User: The target is a Tox-ART-HYD1 domain-containing protein from Streptosporangiales.

Target sequence: MPARLWHYTDEQGQRSILESRCLLPSLKDGNPKDARYGDGQYLSDVHPGTMSAAQLARCFVRVPWLSSRFTHYIEVDVTGLELVLCRRHVILVPGREPLALEGRIVCWGVNEWLGT

Starting binder sequence: RIRRRPGRSRADEEEDERFEALIDELEEAARSGGSDALIEYYLRQLQDYYDQDAEEIRAARAYVRRLRAQ

Here is the predicted structure of the unmutated complex.
């Protein structure tokens, strides 16, 4: 049972989340590509720096050329949240409501891929 | 506690496998010096596979150019 997961996003998304202290859900009736496994917040167990942005894009949205969407991260304490393992590296917090991040933001940064 | 999502249908899995194969084939063609015609064939297959707006199409072409330059 993980205590920490990561939300990958672009710079503007990271800024908006940090300012609002909430993570808006991806909704199937809004953009089905972003909610392939249902409504909710999509998180990952991929640690920052272990995949490139193109690898993250292929992992999360199936195509590597959307890499600019996954350049930044927020590490989130998910203690007590209901989690659904959708597939490898893709974890959903189901729901249609914003997820309050008050007291859950551990750290954030740029995904600097440092590979071998 | 983490729940596991129920399995998808066989038809959905086959569609996902075909899509993943197209991405693999496109990348291999780009990296191995494949012809422009072959690369365009894979790009067209991907565009027909699901809707892409003009910006996503341009991003895909830029990605292929970057792979060819490596």
């Amino acid at each position: 049972m993980p205590a920490r997961l990561w939300h990958y996003t672009d710079e503007q998304g990271q800024r908006s989340i940090l300012e609002s202290r909430c993570l808006l859900p991806s909704l199937k009736d809004g953009n089905p590509k972003d909610a392939r496994y249902g409504d909710g917040q999509y998180l990952s167990d991929v640690h920052p720096g272990t995949m490139s942005a193109a690898q993250l894009a292929r992992c999360f949205v199936r195509v590597p050329w959307l890499s600019s969407r996954f350049t930044h991260y927020i590490e989130v304490d998910v203690t007590g949240l209901e989690l659904v393992l959708c597939r490898r590296h893709v974890i959903l917090v189901p729901g249609r409501e914003p997820l309050a991040l008050e007291g859950r933001i551990v750290c954030w940064g740029v995904n600097e891929w440092l590979g071998t | 506690r983490i729940r596991r999502r129920p399995g998808r249908s066989r038809a959905d899995e086959e569609e996902d496998e075909r899509f993943e194969a197209l991405i693999d084939e496109l990348e291999e063609a780009a990296r191995s010096g494949g012809s422009d015609a072959l690369i365009e064939y894979y790009l067209r297959q991907l565009q027909d596979y699901y809707d892409q707006d003009a910006e996503e199409i341009r991003a895909a072409r830029a990605y292929v150019r970057r792979l060819r330059a490596q």

Advisor: Every structure and change in binding here is predicted, not measured.

User: Does p.Arg3Gln/p.Arg5Leu/p.Glu56Phe in the binder impair binding?

Advisor: Yes, predicted binding is impaired, so the starting design remains the template. Gln3 reduces a salt bridge with target Glu82 to a hydrogen bond. Leu5 touches target Tyr37, Val84 and Cys86 but loses the hydrogen bonds to Tyr37 and Leu85. In helix 3, Phe56 trades polar bonds with target Lys33 and Trp65 for nonpolar contact. Losing polar pairings may be the cost, though no single edit can be blamed.

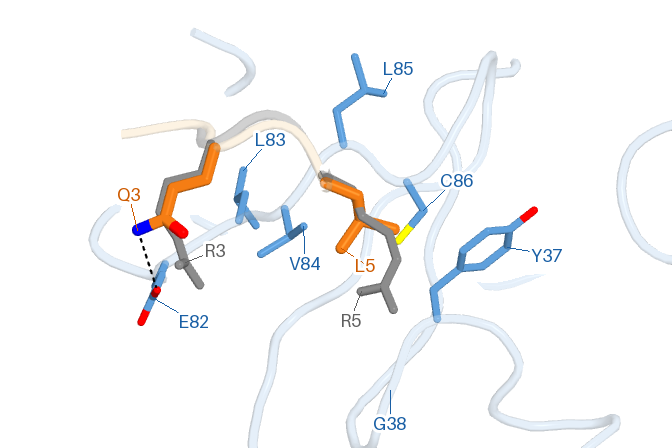
Edits p.Arg5Leu and p.Arg3Gln near target Tyr37, Glu82 and Leu85, with old side chains gray, new ones orange and target residues blue. Here and below, any dashes link polar atoms that lie close in one sampled model; the text follows the consensus of the predictions, so the two can differ.

User: What would you expect p.Ala59Leu to do to binding strength?

Advisor: Probably strengthen it, and this variant becomes the template. Position 59, in helix 3, rests against target Trp65 before and after. The larger leucine presumably covers more of that broad, hydrophobic ring.

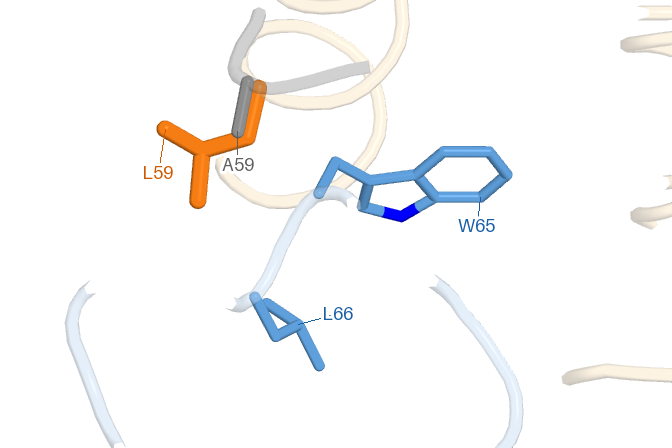
Edit p.Ala59Leu beside target Trp65 and Leu66.

User: Does p.Arg8Leu reduce affinity for the target?

Advisor: No, predicted affinity seems steady, and the template stays. Neither residue at this loop position makes lasting contact with the target. Binder Asp16 gains a salt bridge with target Arg36, without apparent benefit.

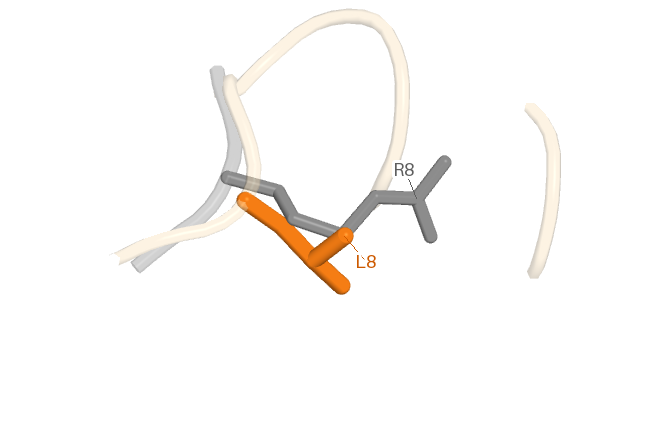
Edit p.Arg8Leu, with no target residue near enough to draw.

User: Identify the impact of p.Arg3Asp on binding strength.

Advisor: Computed binding strength is about the same, so the edit is not adopted. Arg3, in the binder's strand, forms a salt bridge with target Glu82 and backbone hydrogen bonds with Leu83 and Leu85. Asp3 keeps none of these, and binder Arg5 lets go of target Leu85 and Cys86. The contacts don't explain why this costs so little.

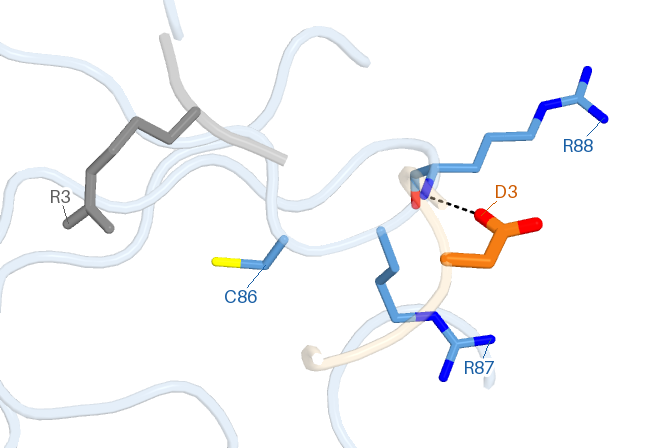
Edit p.Arg3Asp near target Cys86, Arg87 and Arg88, with the old binder laid onto the new pose.

User: Would swapping the template for the p.Asp51Gly variant improve our hit?

Advisor: No, it is a predicted setback, and the template stands. Position 51 keeps its backbone hydrogen bond to target Lys33, while binder Tyr50 leaves target Val63 and binder Leu46 meets Trp65. Glycine may loosen this loop, and it removes a negative charge near the lysine.

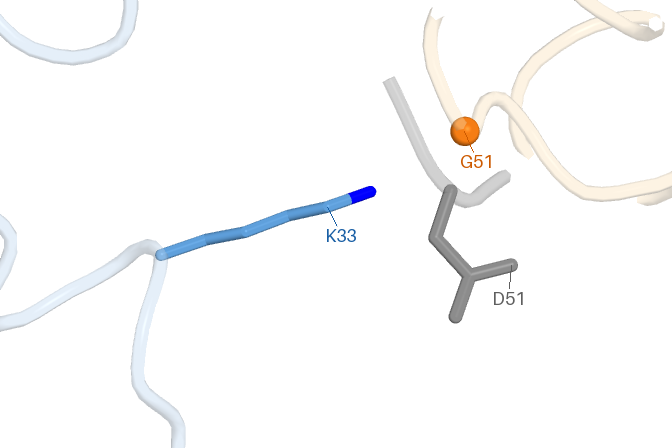
Edit p.Asp51Gly beside target Lys33.

User: Does p.Phe19Gln/p.Asp51Glu/p.Glu56Phe impair binding?

Advisor: Yes, modelled binding is severely impaired, and the edits are dropped. In helix 1, Phe19 lies against target Arg62 and Val63, which the polar Gln19 only grazes. Glu51 and Phe56 both lose their position's link to target Lys33, though Phe56 touches Trp65. Binder Glu20 also releases target Arg58. These losses may add up, but their shares can't be separated.

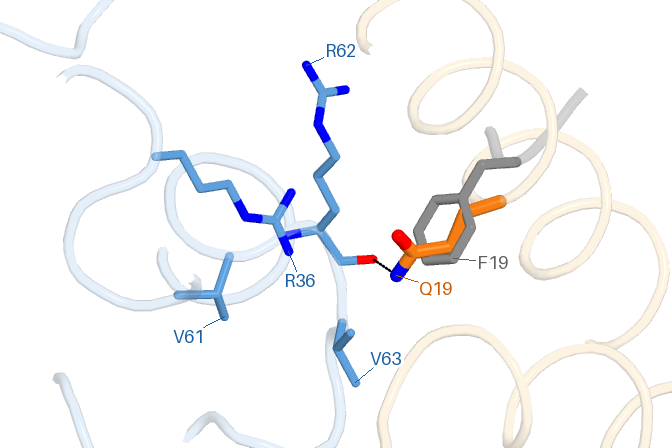
Edit p.Phe19Gln near target Arg36, Val61, Arg62 and Val63.

User: What should p.Arg5His/p.Glu20Ala/p.Ala60Gly do to binding, if anything?

Advisor: Probably little or nothing, so the template is unchanged. His5 keeps the loop's contacts with target Tyr37, Leu85 and Cys86, adding Val84 and a hydrogen bond to the Tyr37 backbone. Ala20 gives up a salt bridge with target Arg58 but retains the backbone hydrogen bond. Gly60 largely loses touch with target Trp65. Gains and losses may be cancelling.

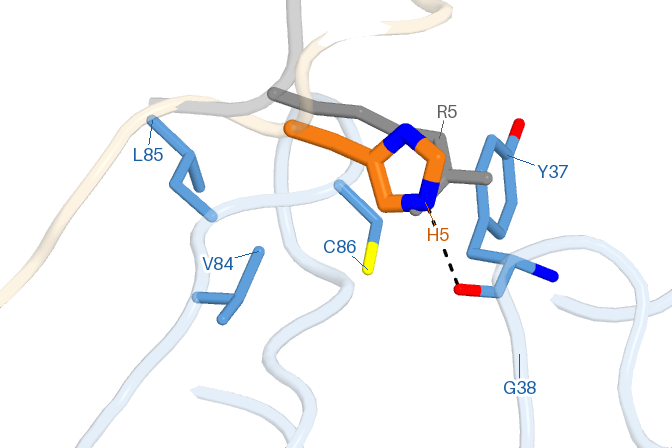
Edit p.Arg5His beside target Tyr37, Val84, Leu85 and Cys86.

User: Does p.Arg5His/p.Arg8Leu/p.Glu20Ala reduce affinity?

Advisor: No, predicted affinity seems to increase, and all three edits enter the template. His5 and Ala20 behave as in the previous trial, but Ala60 is retained. Leu8 now settles against target Arg36 and Tyr37, which Arg8 does not, and binder Asp16 pairs with Arg36. Leucine plausibly suits a spot beside an aromatic ring and a positive charge. Since it makes no difference alone, the credit goes to the combination.

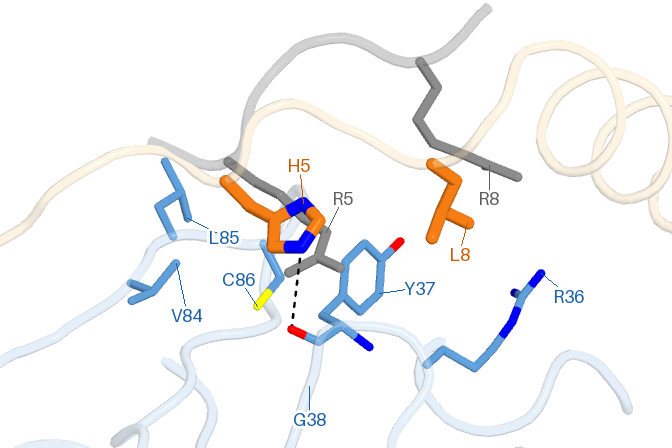
Edits p.Arg5His and p.Arg8Leu near target Arg36, Tyr37 and Val84.

User: What is the impact of p.His5Thr on binding strength?

Advisor: Computed binding strength decreases, so His5 stays. Threonine preserves the backbone pairing with target Leu85 and contact with Cys86, but loses Val84 and both the packing and the hydrogen bond with Tyr37. It is probably too short to reach the tyrosine, as histidine and arginine can.

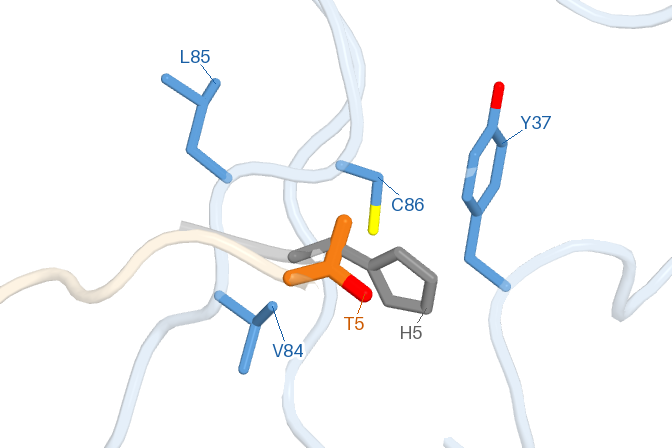
Edit p.His5Thr near target Tyr37, Val84, Leu85 and Cys86.

User: Would the p.Ile23His variant be an improvement on the template?

Advisor: No, it is a large predicted setback and is discarded. Ile23, in helix 1, nestles against target Arg58, Pro64 and Trp65. Histidine keeps the latter two, touches Val63 and bonds to the Arg62 backbone, but leaves Arg58, as does binder Ala20. A flat, polar ring seems a poor fit for this largely hydrophobic site, even with a new hydrogen bond.

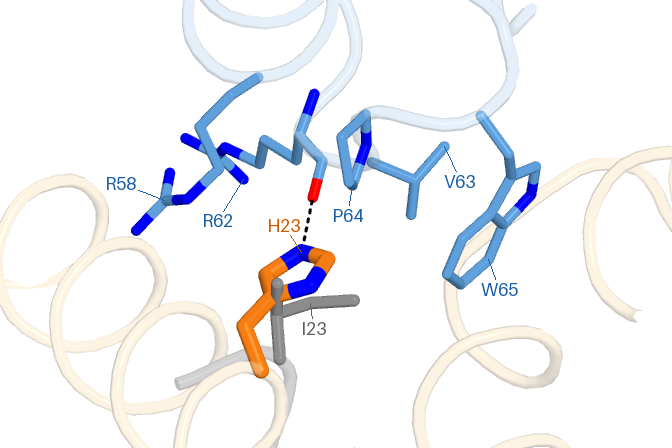
Edit p.Ile23His among target Arg58, Arg62, Val63, Pro64 and Trp65.

User: Does p.Ala60Gly on its own impair binding?

Advisor: Yes, predicted binding is greatly impaired, so Ala60 stays. Its methyl group sits against target Trp65, which glycine scarcely reaches. Glycine also tends to destabilize helices, so helix 3 may suffer as well. In the earlier trial containing Gly60, the accompanying edits may have masked this cost.

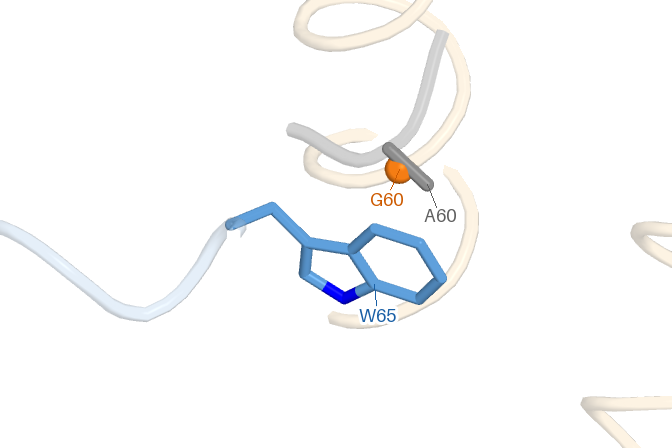
Edit p.Ala60Gly beside target Trp65.

User: What would you expect from p.Arg1Lys?

Advisor: Probably no change in binding, and the template keeps Arg1. Both versions of the binder's first residue form a backbone hydrogen bond with target Leu83, an interaction that needs no particular side chain. The positive charge is conserved too.

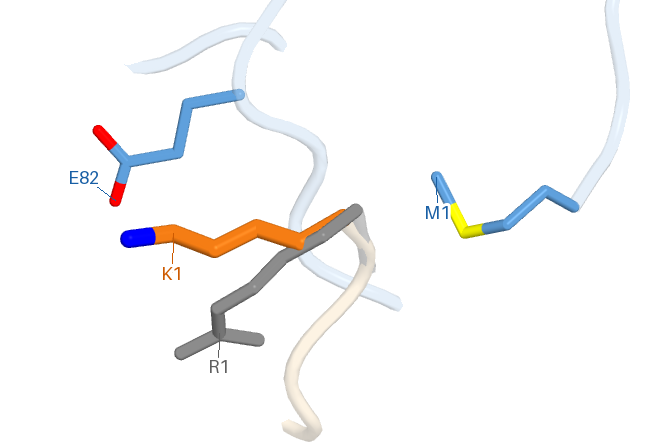
Edit p.Arg1Lys near target Met1 and Glu82.

User: Does p.Phe19Val reduce affinity?

Advisor: No, modelled affinity seems to increase, making this the new template. Valine stays against target Arg62 but gives up Val63. Meanwhile, binder Glu15 and Asp51 gain salt bridges with target Arg62 and Lys33 respectively, and binder Tyr50 moves from Val63 to Trp65. A smaller, still nonpolar side chain may let the surrounding residues settle more favorably.

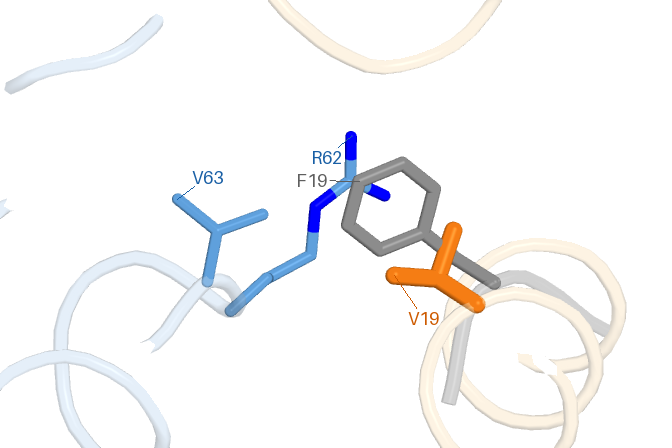
Edit p.Phe19Val beside target Arg62 and Val63.

User: Identify the impact of p.Arg1His.

Advisor: Predicted binding strength is essentially unaffected, so Arg1 remains. In this template it forms a salt bridge with target Glu82 and a backbone bond with Leu83. Histidine exchanges both for contact with target Met1, and binder Ile2 picks up Val84. This end of the chain appears tolerant.

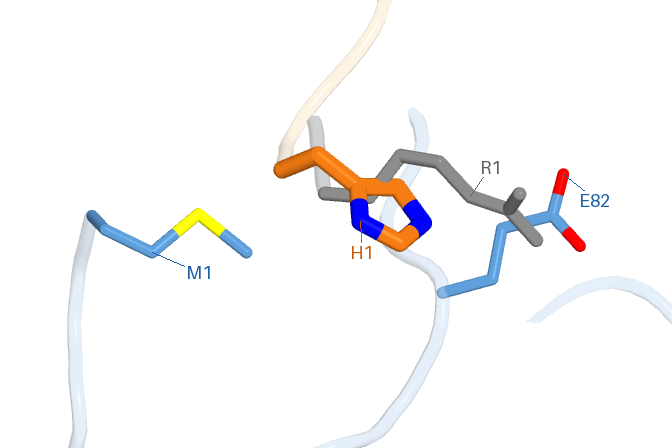
Edit p.Arg1His near target Met1 and Glu82.

User: Would switching to p.Asp24Glu/p.Glu27Asp/p.Tyr50Asp improve our hit?

Advisor: No, the prediction is a setback, and the template holds. In helix 1, Asp27 keeps its salt bridge with target Arg58, but Glu24 loses its own despite carrying the same charge. Asp50 swaps contact with target Trp65 for a salt bridge with Arg62. Binder Ala20 and Ile23 also leave Arg58, and Asp51 leaves Lys33. The looser hold on Arg58 may matter, though no edit is isolated.

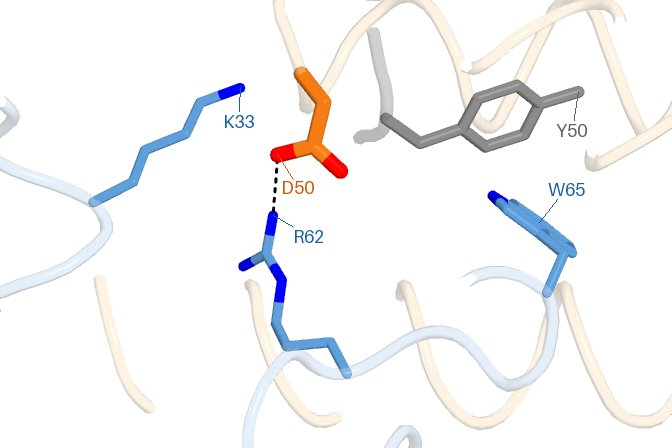
Edit p.Tyr50Asp near target Lys33, Arg62 and Trp65.

User: Does p.Ala20Val impair binding?

Advisor: Yes, computed binding is sharply impaired, so Ala20 is kept. Its backbone hydrogen bond to target Arg58 disappears, binder Ile23 slips off Arg58 and Pro64, and binder Tyr49 loses its backbone bond to Arg62. Glutamate and alanine both allow the Arg58 bond, so valine's branching next to the backbone may be the problem, more than its size.

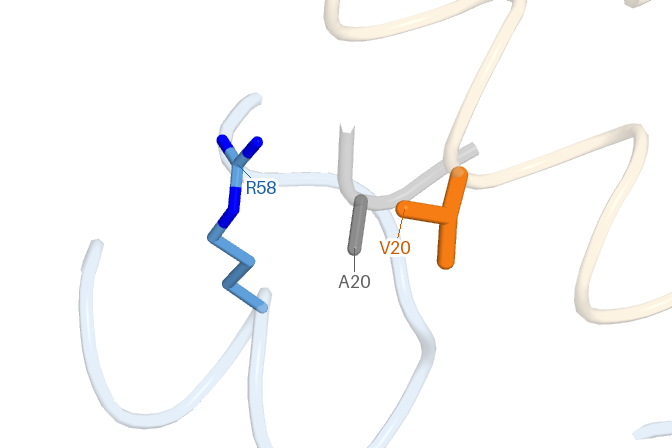
Edit p.Ala20Val beside target Arg58.

User: What would p.Tyr50Ala do to the strength of binding?

Advisor: Probably nothing much, and Tyr50 stays in the template. Alanine loses this loop position's contact with target Trp65 and only brushes Arg62, while binder Ile23 gains Val63. The tyrosine seems dispensable, perhaps because other binder residues already surround Trp65.

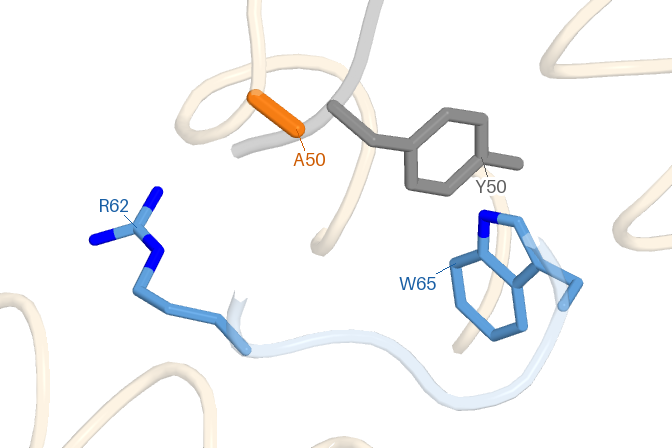
Edit p.Tyr50Ala near target Arg62 and Trp65.

User: Does p.Arg4Ala/p.Val19Arg/p.Ile23Leu reduce affinity?

Advisor: Yes, predicted affinity seems to fall steeply, and the edits are rejected. Position 4, in the strand, is marginal to the interface either way, and Leu23 keeps isoleucine's partners. Arg19, however, replaces nonpolar contact with a positive charge close to target Arg36 and Arg62. Binder Glu15 loses Arg62, and Ala20 and Asp24 lose Arg58. Repulsion is a plausible cause, though Arg19 is not tested alone.

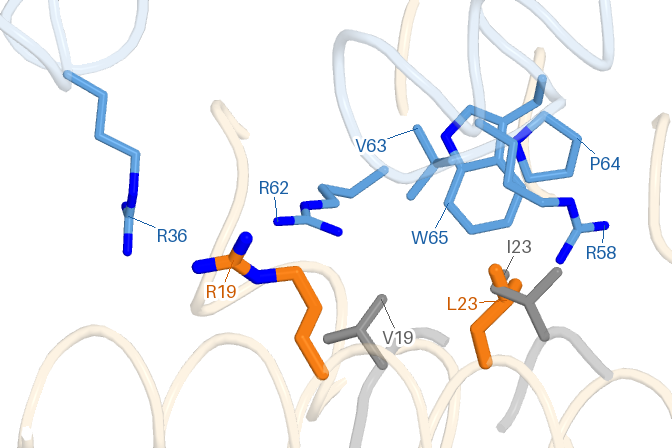
Edits p.Ile23Leu and p.Val19Arg near target Arg36, Arg58, Arg62 and Trp65.

User: Which design is best overall?

Advisor: The template carrying p.Arg5His/p.Arg8Leu/p.Phe19Val/p.Glu20Ala/p.Ala59Leu. It is predicted to bind far better than the starting design, and its interface is modelled with confidence.

Final binder sequence: RIRRHPGLSRADEEEDERVAALIDELEEAARSGGSDALIEYYLRQLQDYYDQDAEEIRLARAYVRRLRAQ

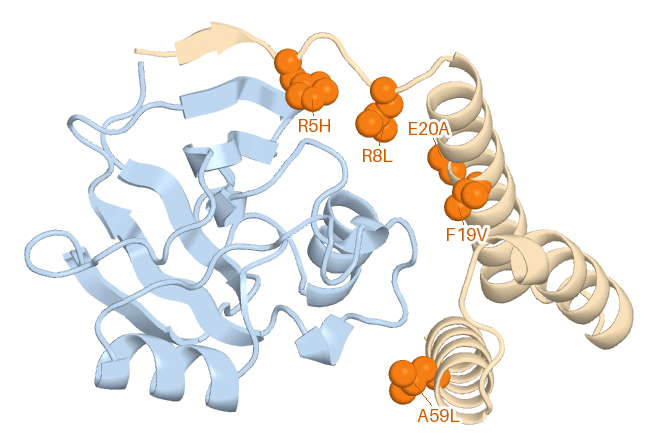
The final complex, with the target pale blue, the binder pale orange and side chains that differ from the start as orange spheres.

User: What does this target want from a binder?

Advisor: The predictions favor hydrophobic cover around target Pro64 and Trp65, supplied by binder Ile23, Leu59, Ala60 and Tyr63. Leucine does better than alanine at 59, while histidine at 23 and glycine at 60, each on its own, cost heavily.

Target Arg36, Arg58, Arg62 and Lys33 are met by acidic side chains at binder positions 15, 16, 24, 27 and 51, although most of these are not tested singly. Among them, the predictions favor compact nonpolar residues: valine at 19 and alanine at 20. The backbone bond from position 20 to target Arg58 is lost in several of the poorest variants.

The binder's strand pairs with target Leu83 and Leu85, yet tolerates the single edits tried at positions 1 and 3, as the loop does alanine at 50. Position 5 seems to need a side chain that can both touch and hydrogen-bond to target Tyr37, and histidine there works well alongside Leu8.

The predictions also argue against threonine at 5, valine at 20 and glycine at 51 and, less certainly because they appear only in combinations, against glutamine or arginine at 19 and phenylalanine at 56.